A binder that covers a greasy patch of protein must also provide for the polar groups in and around it, because a charge or hydroxyl stripped of water needs a new partner. The site studied here, on a NusG-like N-terminal domain-containing protein from Nitrospirota, posed that problem with its mixture of aliphatic, aromatic and charged side chains.

The target sequence: MQAHETEGPTRRSPEMQWYLVNTKPRAEKLAEFHLQKLGVETFNPQIKQHKVIRRKRRLVISPLFPSYLFVRFDPALHYRMVHYATGVRKVVSFGETLARVEESLIEGIKARLHQGYVMIAKPSSFQPGQRVRIHTGPLQGLEAVFEREMDDRQRVALLLQTVAYQARVVVPIDQISNL

The starting design, a 69-residue minibinder: EREEEIRKRLIKAIKKLENFNKGIVKRLLLLLWMAGFEDFGKLLQILLIIFRDEEEERRRRRRRRRRRR

Predicted structure:
Amino acid sequence: MQAHETEGPTRRSPEMQWYLVNTKPRAEKLAEFHLQKLGVETFNPQIKQHKVIRRKRRLVISPLFPSYLFVRFDPALHYRMVHYATGVRKVVSFGETLARVEESLIEGIKARLHQGYVMIAKPSSFQPGQRVRIHTGPLQGLEAVFEREMDDRQRVALLLQTVAYQARVVVPIDQISNL
Amino acid sequence: EREEEIRKRLIKAIKKLENFNKGIVKRLLLLLWMAGFEDFGKLLQILLIIFRDEEEERRRRRRRRRRRR
């Protein structure tokens, strides 16, 4: 086996690298579709998260990096094809240097996908029975025992420890912290 | 010790980015929290690249508006 014969299949790897591409607003999927039709490898990680919109909790799927897309290509061969693709605004650059993204970073994000999404399970910031302190609001300075998170995930039920009586109160989660 | 220095750099970078992309910063903070320390530097790199690109685009838009006056 001669070394020169095996170099041909791998020569394209050093010149094909990941770059950051800026897309037109809300055109990430459109740009990805057209680039893939041209044979260009793309990566558009999505995040699934719960948001409160007009006091209603909604499951929202959106790009992890709005208006940006990762694209693997060789700029010497395909820069114009990527730059002028439908949905693409520009290949990100700083001066004459294209914004290269390390492959290990792309692989790191891919390793954290679950069913194609970045799943952020909000860890319960608090455990039942955990002691907490109220740091703002009319109950500021009091210590309490965390009971549970309310269904809206914005308020928590606490048990205040008084001398003679446990009082259950509901406060916004941003008013409490660990001791 | 390396862990604490990385954490300090991330906090500083995140404060810089809050004025620009609070939604992206929140998403990336949650991801970094779950991913462990070896990924902090890598994901911070993406944040900084995006921040630079958005800041430069803001400057270009301001220059266009000033030239019209």
């Amino acid at each position: 086996m001669q070394a020169h014969e095996t170099e041909g299949p791998t020569r394209r790897s050093p010149e094909m690298q990941w770059y950051l591409v800026n897309t037109k607003p809300r055109a990430e999927k459109l740009a990805e579709f057209h680039l893939q039709k041209l044979g260009v490898e793309t990566f558009n990680p999505q995040i699934k998260q719960h948001k409160v919109i007009r006091r209603k909790r909604r499951l929202v799927i959106s790009p992890l990096f709005p208006s940006y897309l990762f694209v693997r290509f060789d700029p010497a061969l395909h820069y114009r094809m990527v730059h002028y693709a439908t949905g693409v605004r520009k290949v990100v650059s700083f001066g004459e240097t294209l914004a290269r993204v390390e492959e290990s970073l792309i692989e790191g994000i891919k390793a954290r996908l679950h069913q194609g999404y970045v799943m952020i399970a909000k860890p319960s910031s608090f455990q039942p029975g955990q002691r907490v302190r109220i740091h703002t609001g009319p109950l500021q300075g009091l210590e309490a025992v965390f009971e549970r998170e309310m269904d809206d995930r914005q308020r928590v039920a606490l048990l205040l420890q008084t001398v003679a009586y446990q009082a259950r109160v509901v406060v916004p989660i941003d008013q409490i912290s660990n001791l | 010790e390396r862990e604490e220095e990385i954490r300090k750099r991330l906090i500083k970078a995140i404060k810089k980015l809050e004025n620009f992309n609070k939604g992206i910063v929140k998403r990336l903070l949650l991801l970094l929290w779950m991913a462990g320390f070896e990924d902090f530097g890598k994901l911070l790199q993406i944040l900084l690249i995006i921040f630079r690109d958005e800041e430069e685009e803001r400057r270009r838009r301001r220059r266009r508006r000033r030239r019209r006056r």

All structures and binding outcomes described here are computational predictions, not experimental measurements. Each trial made one or more swaps in the best binder so far, the current lead. The starting design could not be placed on the target with confidence.

The first trial changed leucine 28 to tyrosine and aspartate 39 to glutamine, neither of which had known contacts. The calculation showed no real preference, and the swaps were dropped. In the variant, Tyr28 rested on the target's Phe65, while Gln39 only grazed the target's Leu105 and Gly108.

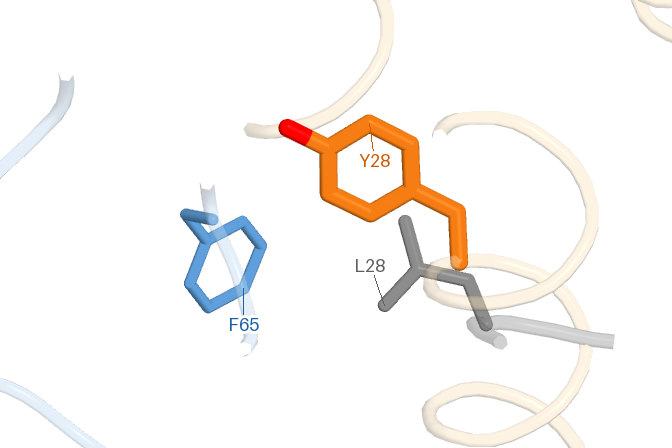
Leucine 28 to tyrosine near the target's Phe65, with the old side chain gray, the new one orange and the target's residues blue. Only one of the repeated predictions is pictured each time, with dashes for its possible hydrogen bonds; the discussion ignores those that don't recur across predictions.

Again from the unplaced starting design, the second trial changed lysine 42 to alanine and aspartate 53 to asparagine. This variant was predicted to bind better and became the current lead. Ala42 sat against the target's Leu105, and Asn53 hydrogen-bonded to the target's Tyr68 and Lys90 while touching Val92. Removing charges from beside nonpolar groups may have helped, though neither swap could be credited alone.

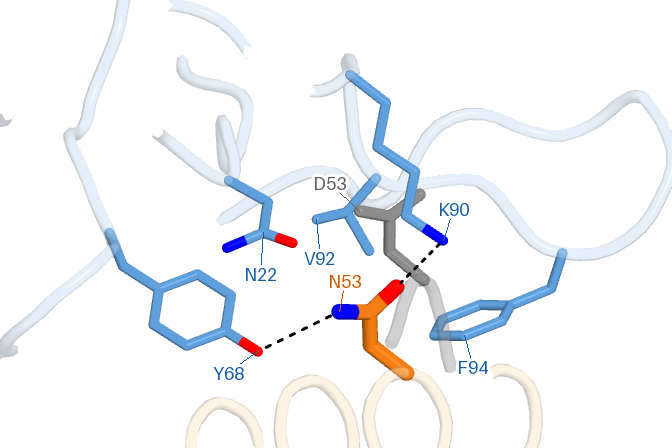
Aspartate 53 to asparagine among the target's Asn22, Tyr68, Lys90, Val92 and Phe94.

The third trial changed isoleucine 50 to methionine, where the isoleucine lay against the target's Phe65 and Tyr68. The calculation disfavored the swap. Methionine kept both contacts and reached the target's Leu20, but the binder's Gln45 lost its hydrogen bond to the target's Arg100 backbone, and the binder's Arg61 came near the target's Arg89. That loss and the like-charge repulsion perhaps outweighed the added packing.

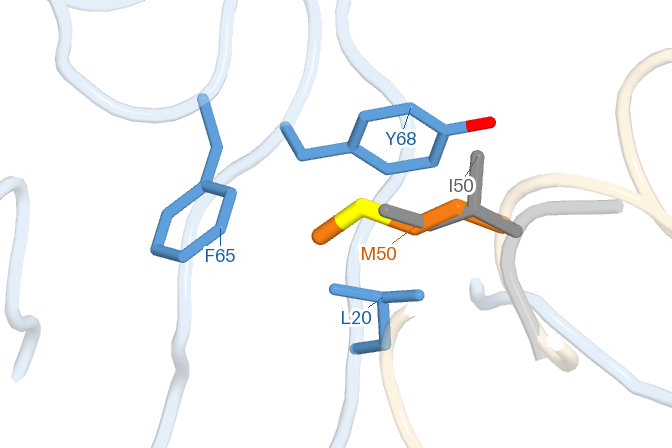
Isoleucine 50 to methionine beside the target's Leu20, Phe65 and Tyr68.

The fourth trial combined isoleucine 14 to glutamine, glutamate 54 to valine and arginine 60 to methionine. Ile14 had no lasting target contact, Glu54 hydrogen-bonded to the target's Tyr68, and Arg60 lay near the like charge of the target's Lys90. Predicted binding was far worse, and no reliable placement remained. Valine could not replace the hydrogen bond, although a polar residue at position 14 might also have unsettled the binder's fold.

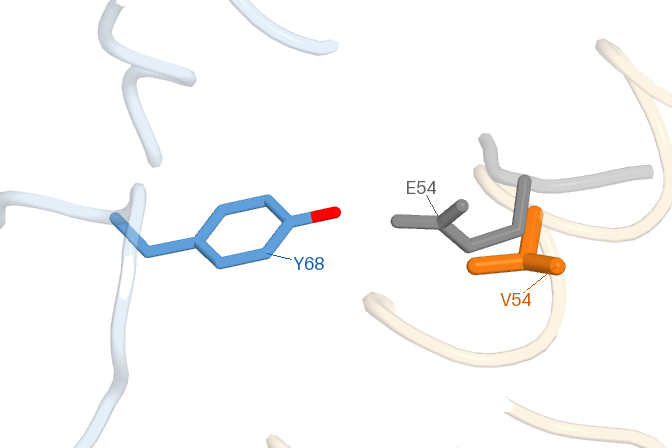
Glutamate 54 to valine next to the target's Tyr68.

In the fifth trial, the swaps were arginine 27 to tryptophan, phenylalanine 37 to asparagine and alanine 42 to methionine. Arg27 touched the target's Ile47, Leu64 and Pro66 and hydrogen-bonded to Ser62 and the Pro63 backbone. Phe37 covered the target's Leu105, Gly108 and Ile109, and Ala42 met Leu105. The set was expected to reduce affinity. The binder shifted, with Trp27 on the target's Phe65 and Pro66, Asn37 merely brushing Arg112, and Met42 on Leu105 and Gly108. The new packing apparently did not repay the loss of the arginine's hydrogen bonds and the phenyl ring.

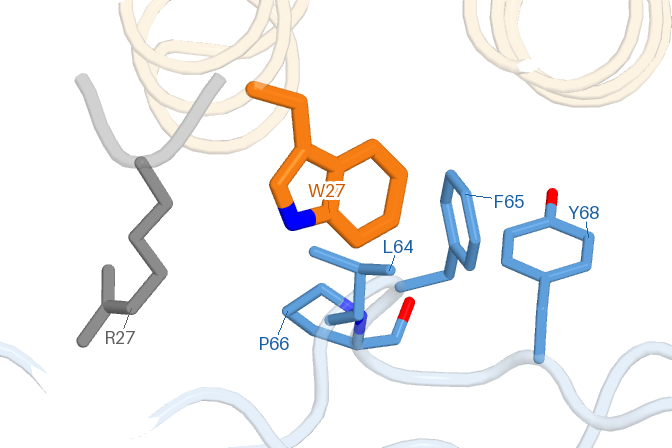
Arginine 27 to tryptophan near the target's Leu64, Phe65, Pro66 and Tyr68, with the old binder laid onto the new pose.

The sixth trial changed leucine 30 to isoleucine, at a position touching the target's Ile47 and Ile120. Predicted binding hardly moved, and the current lead stood. Isoleucine met the same partners, so either isomer seemed adequate, even though some contacts elsewhere lapsed.

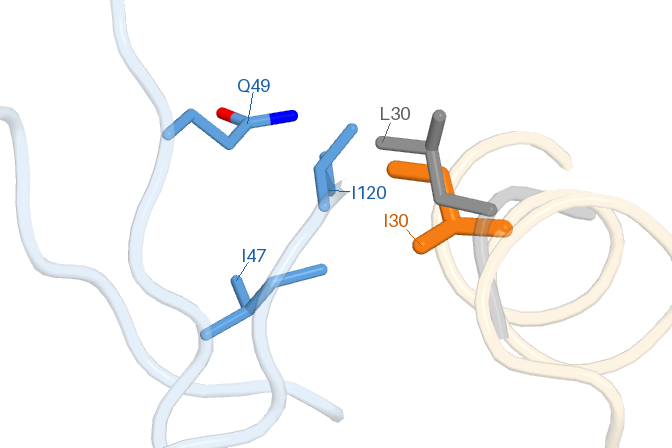
Leucine 30 to isoleucine beside the target's Ile47, Gln49 and Ile120.

The seventh trial paired asparagine 21 to aspartate with glutamate 57 to leucine. Asn21, in a loop, made no persistent target contact, while Glu57 formed a salt bridge with the target's Lys90. The variant was predicted to bind worse and could not be positioned reliably. Removal of the lysine's counter-charge was a plausible cause, though the loop swap may have contributed.

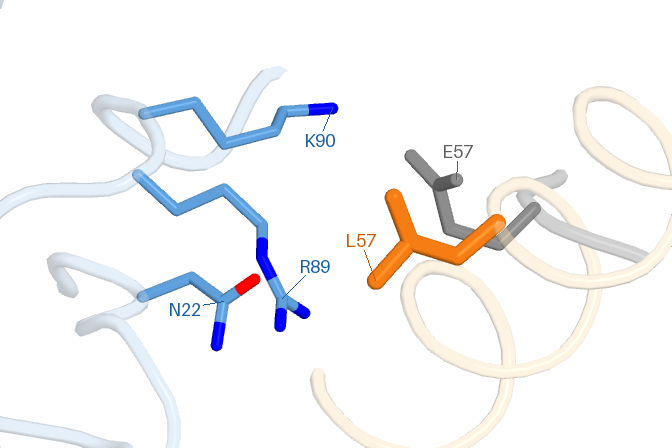
Glutamate 57 to leucine near the target's Asn22, Arg89 and Lys90.

The eighth trial took leucine 30 to isoleucine again, with isoleucine 46 to leucine and leucine 48 to lysine. Leu30 touched the target's Ile47 and Ile120, Ile46 nestled among the target's Leu20, Phe65, Phe70 and Leu105, and Leu48 had no regular partner. The calculation favored the combination, and all three swaps were kept. Each position retained its partners or lack of them, but the binder shifted and its Leu43 reached the target's Leu105. Since the swap at 30 had been neutral alone, a better fit at 46 or a more water-friendly side chain at 48 may have mattered.

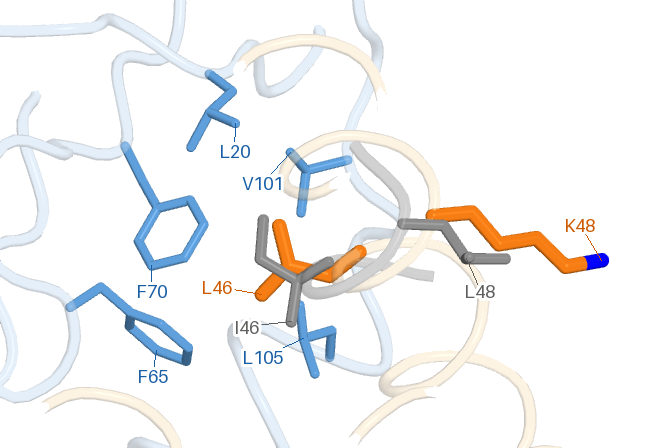
Isoleucine 46 to leucine and leucine 48 to lysine, with the target's Leu20, Phe65, Phe70, Val101 and Leu105.

For the ninth trial, the swaps were phenylalanine 37 to proline and asparagine 53 to aspartate. Phe37 lay across the target's Leu105, Gly108 and Ile109, while Asn53 bonded to the target's Tyr68 and Lys90 and touched Val92 and Phe94. The pair was disfavored by the calculation. Asp53 kept the bond to Tyr68 and formed a salt bridge with Lys90, but Pro37 lost hold of the target, and in the shifted pose the binder's Arg27 released the target's Ile47 and Pro63. Lost nonpolar cover and the added charge were both possible causes.

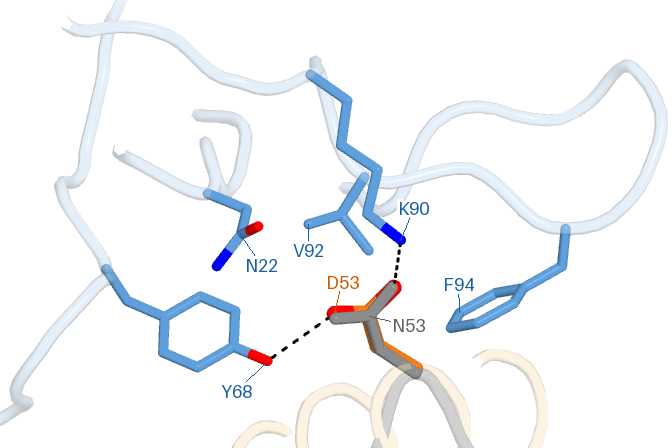
Asparagine 53 to aspartate among the target's Asn22, Tyr68, Lys90, Val92 and Phe94.

The tenth trial changed arginine 27 to leucine and alanine 42 to leucine. Arg27 still had its network around the target's Ser62 and Pro63, and Ala42 touched the target's Leu105. These swaps were expected to reduce affinity. The binder moved, leaving Leu27 without a stable contact and Leu42 against the target's Glu102, Ser104 and Leu105. As in the fifth trial, the arginine was removed while position 42 grew, so lost hydrogen bonds could not be separated from possible crowding.

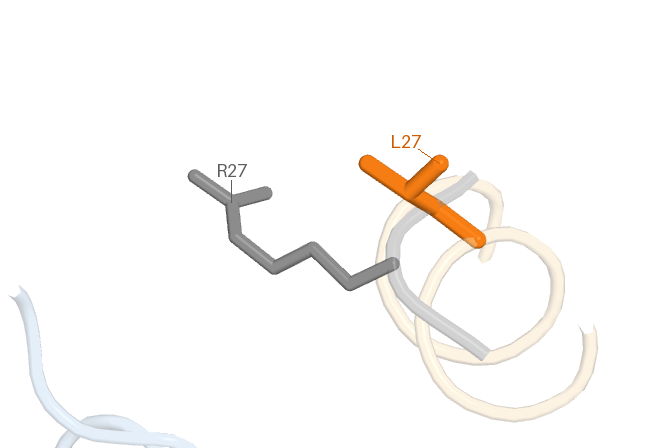
Arginine 27 to leucine, with the old binder laid onto the new pose and no target residue near enough to draw.

The eleventh trial brought together tryptophan 33 to asparagine, alanine 35 to leucine and arginine 52 to lysine. Trp33 skimmed the target's Ser177, Ala35 skimmed Arg112 and Val118, and Arg52 leaned on the target's Phe94. The resulting design was predicted to bind better and became the current lead. Asn33 made no lasting contact, Leu35 lightly met the target's surface from Leu105 to Arg112, and Lys52 stayed on Phe94. As the pose shifted, the binder's Leu31 gained the target's Phe65 and Ile109, its Met34 made a backbone hydrogen bond to Arg112, and its Phe37 left Leu105 and Gly108. The benefit probably came from this reseating, which could not be assigned to one swap.

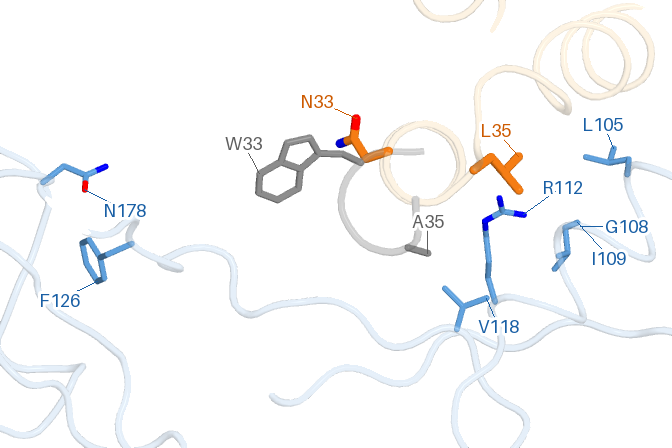
Tryptophan 33 to asparagine and alanine 35 to leucine, with target residues including Leu105, Ile109, Arg112 and Val118.

The twelfth trial changed glutamate 54 to tyrosine and glutamate 56 to leucine. Glu54 touched and hydrogen-bonded to the target's Tyr68, and Glu56 lay along the target's Phe94. Predicted binding worsened. Leu56 still met Phe94, but Tyr54 found no partner, and the binder's Leu46 slipped off the target's Leu20. As with valine earlier, the missing carboxylate at 54 was a reasonable suspect.

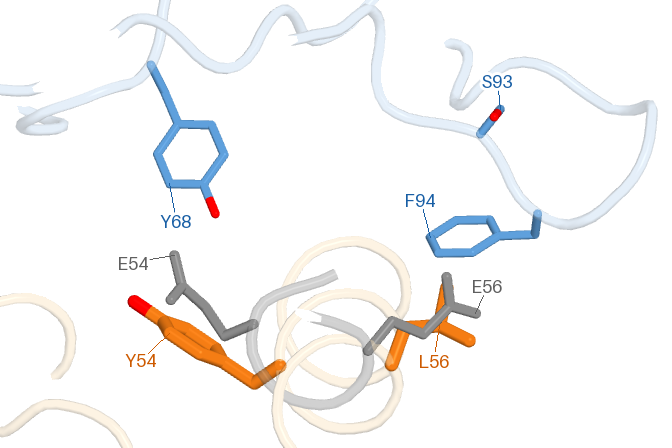
Glutamate 56 to leucine and glutamate 54 to tyrosine near the target's Tyr68, Ser93 and Phe94.

In the thirteenth trial, the swaps were leucine 46 to valine, isoleucine 50 to alanine and asparagine 53 to tryptophan. Leu46 and Ile50 covered the target's nonpolar patch around Phe65, and Asn53 bonded to the target's Tyr68 and Lys90. The calculation strongly disfavored this design and gave it no dependable pose. Shrinking the central side chains probably left a void, while the bulky indole could not reproduce the amide's bonds.

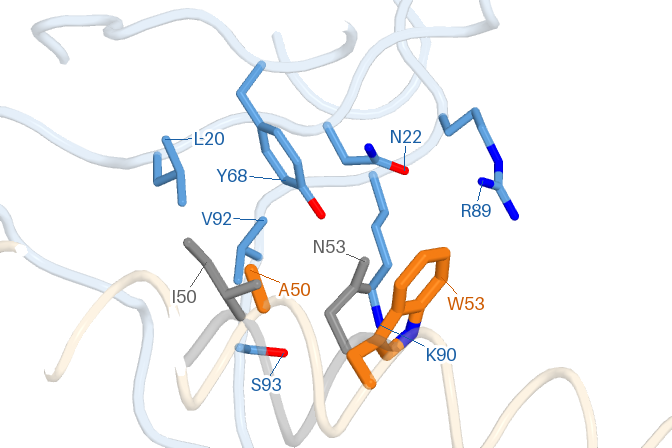
Asparagine 53 to tryptophan and isoleucine 50 to alanine, with target residues including Leu20, Asn22, Tyr68 and Lys90.

The fourteenth trial tested asparagine 53 to aspartate alone, where the amide bonded to the target's Tyr68 and Lys90 and touched Val92. The swap was expected to reduce affinity. Aspartate kept the Tyr68 bond, formed a salt bridge with Lys90 and lay against Val92 and Phe94. Taking a charge out of water beside those nonpolar groups likely cost more than the salt bridge returned, a reading consistent with the second and ninth trials.

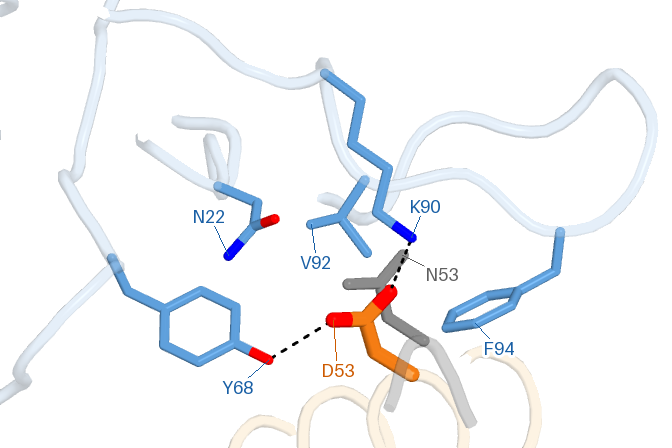
Asparagine 53 to aspartate beside the target's Asn22, Tyr68, Lys90, Val92 and Phe94.

The fifteenth trial combined arginine 2 to threonine, glutamate 38 to serine and glutamate 54 to aspartate. Arg2 had no steady partner, Glu38 formed a salt bridge with the target's Arg112, and Glu54 bonded to the target's Tyr68. The variant was predicted to bind much worse. Asp54 preserved the Tyr68 contacts and Thr2 remained free, but Ser38 did not engage the target, and the binder's Asp39 also lost its salt bridge to Arg112. Leaving that arginine without its acidic partners seemed the likeliest cause.

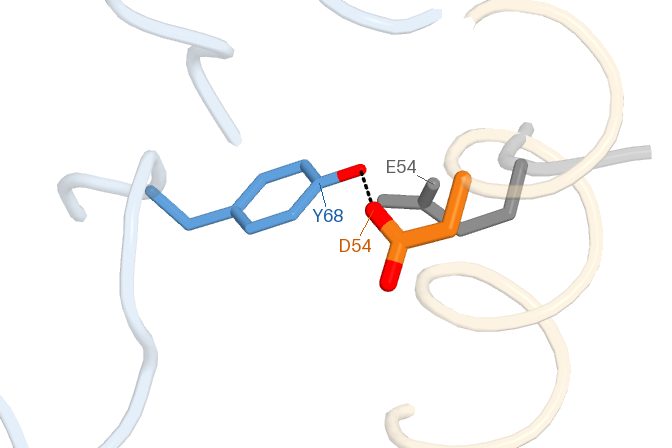
Glutamate 54 to aspartate next to the target's Tyr68.

The sixteenth trial returned to isoleucine 50 to methionine, with the isoleucine still against the target's Phe65 and Tyr68. The swap was favored by the calculation and was kept. Methionine touched the same rings, the binder's Asn53 gained a hydrogen bond to the target's Asn22, and the binder's Arg60 drew away from the target's Lys90. The contrast with the third trial suggested that this flexible side chain paid off only in the setting created by the intervening swaps.

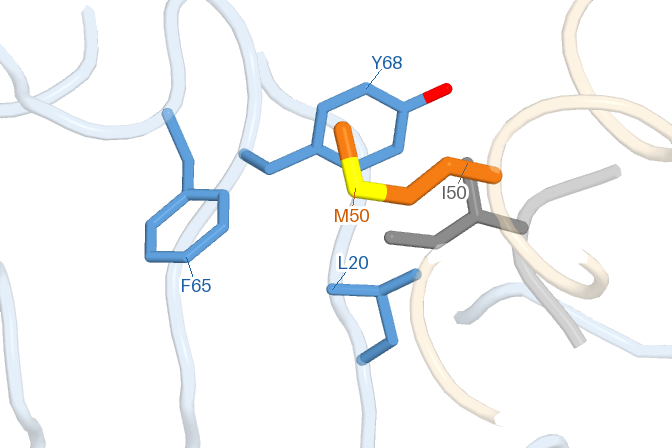
Isoleucine 50 to methionine with the target's Leu20, Phe65 and Tyr68.

The seventeenth trial changed leucine 29 to arginine and methionine 34 to leucine. Leu29 had no lasting target contact, while Met34 touched the target's Arg112 and Val118 and made a backbone hydrogen bond to Arg112. Predicted affinity was essentially unchanged, and neither swap was kept. Arg29 stayed clear of the target, and Leu34 retained the backbone bond but lost the packing, which suggested that the methionine side chain added little.

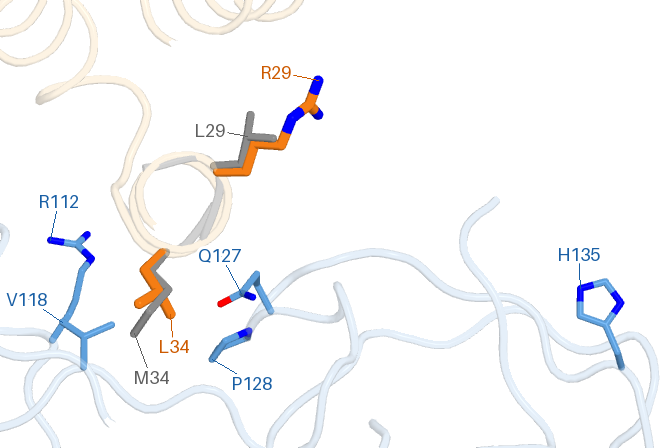
Methionine 34 to leucine and leucine 29 to arginine, with target residues including Arg112, Val118 and His135.

The best design overall came from the sixteenth trial and carried the swaps of the second, eighth and eleventh as well. It had a confidently modelled interface and was predicted to bind far better than the start.

Its sequence: EREEEIRKRLIKAIKKLENFNKGIVKRLLILLNMLGFEDFGALLQLLKIMFKNEEEERRRRRRRRRRRR

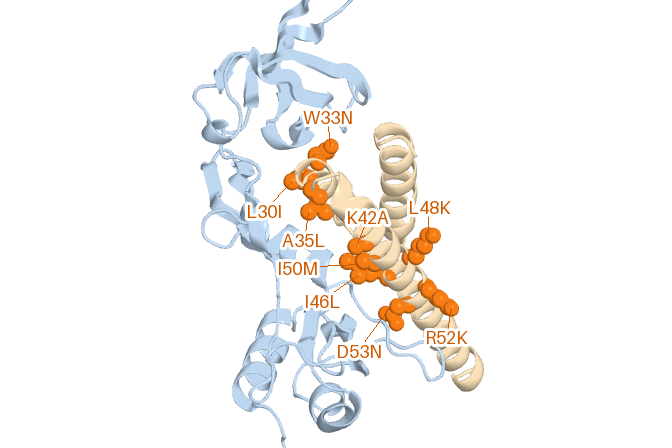
The whole final complex, with the target pale blue, the binder pale orange and the side chains that differ from the start as orange spheres.

The predictions favored a nonpolar center built from the binder's second and third helices. Leu28, Leu31, Leu46 and Met50 gathered around the target's Phe65, with Leu46 also reaching Leu20, Phe70 and Leu105. The binder's Leu35 covered the target's Ile109, and its Ile49 met the target's Phe94. Medium-sized hydrophobic side chains suited these places, although the choice between isoleucine and methionine at 50 depended on the rest of the design.

Around that center, the favored binder offered specific polar partners: Arg27 for the target's Ser62 and Pro63 backbone, Glu38 and Asp39 for Arg112, Glu54 for Tyr68, Glu57 for Lys90, and a neutral Asn53 for Asn22, Tyr68 and Lys90. The clearest thing to avoid was aspartate at 53. On weaker evidence, because the swaps came in groups, the predictions also argued against shrinking 46 and 50, enlarging Ala42, and trading the polar anchors for side chains unable to make their hydrogen bonds and salt bridges.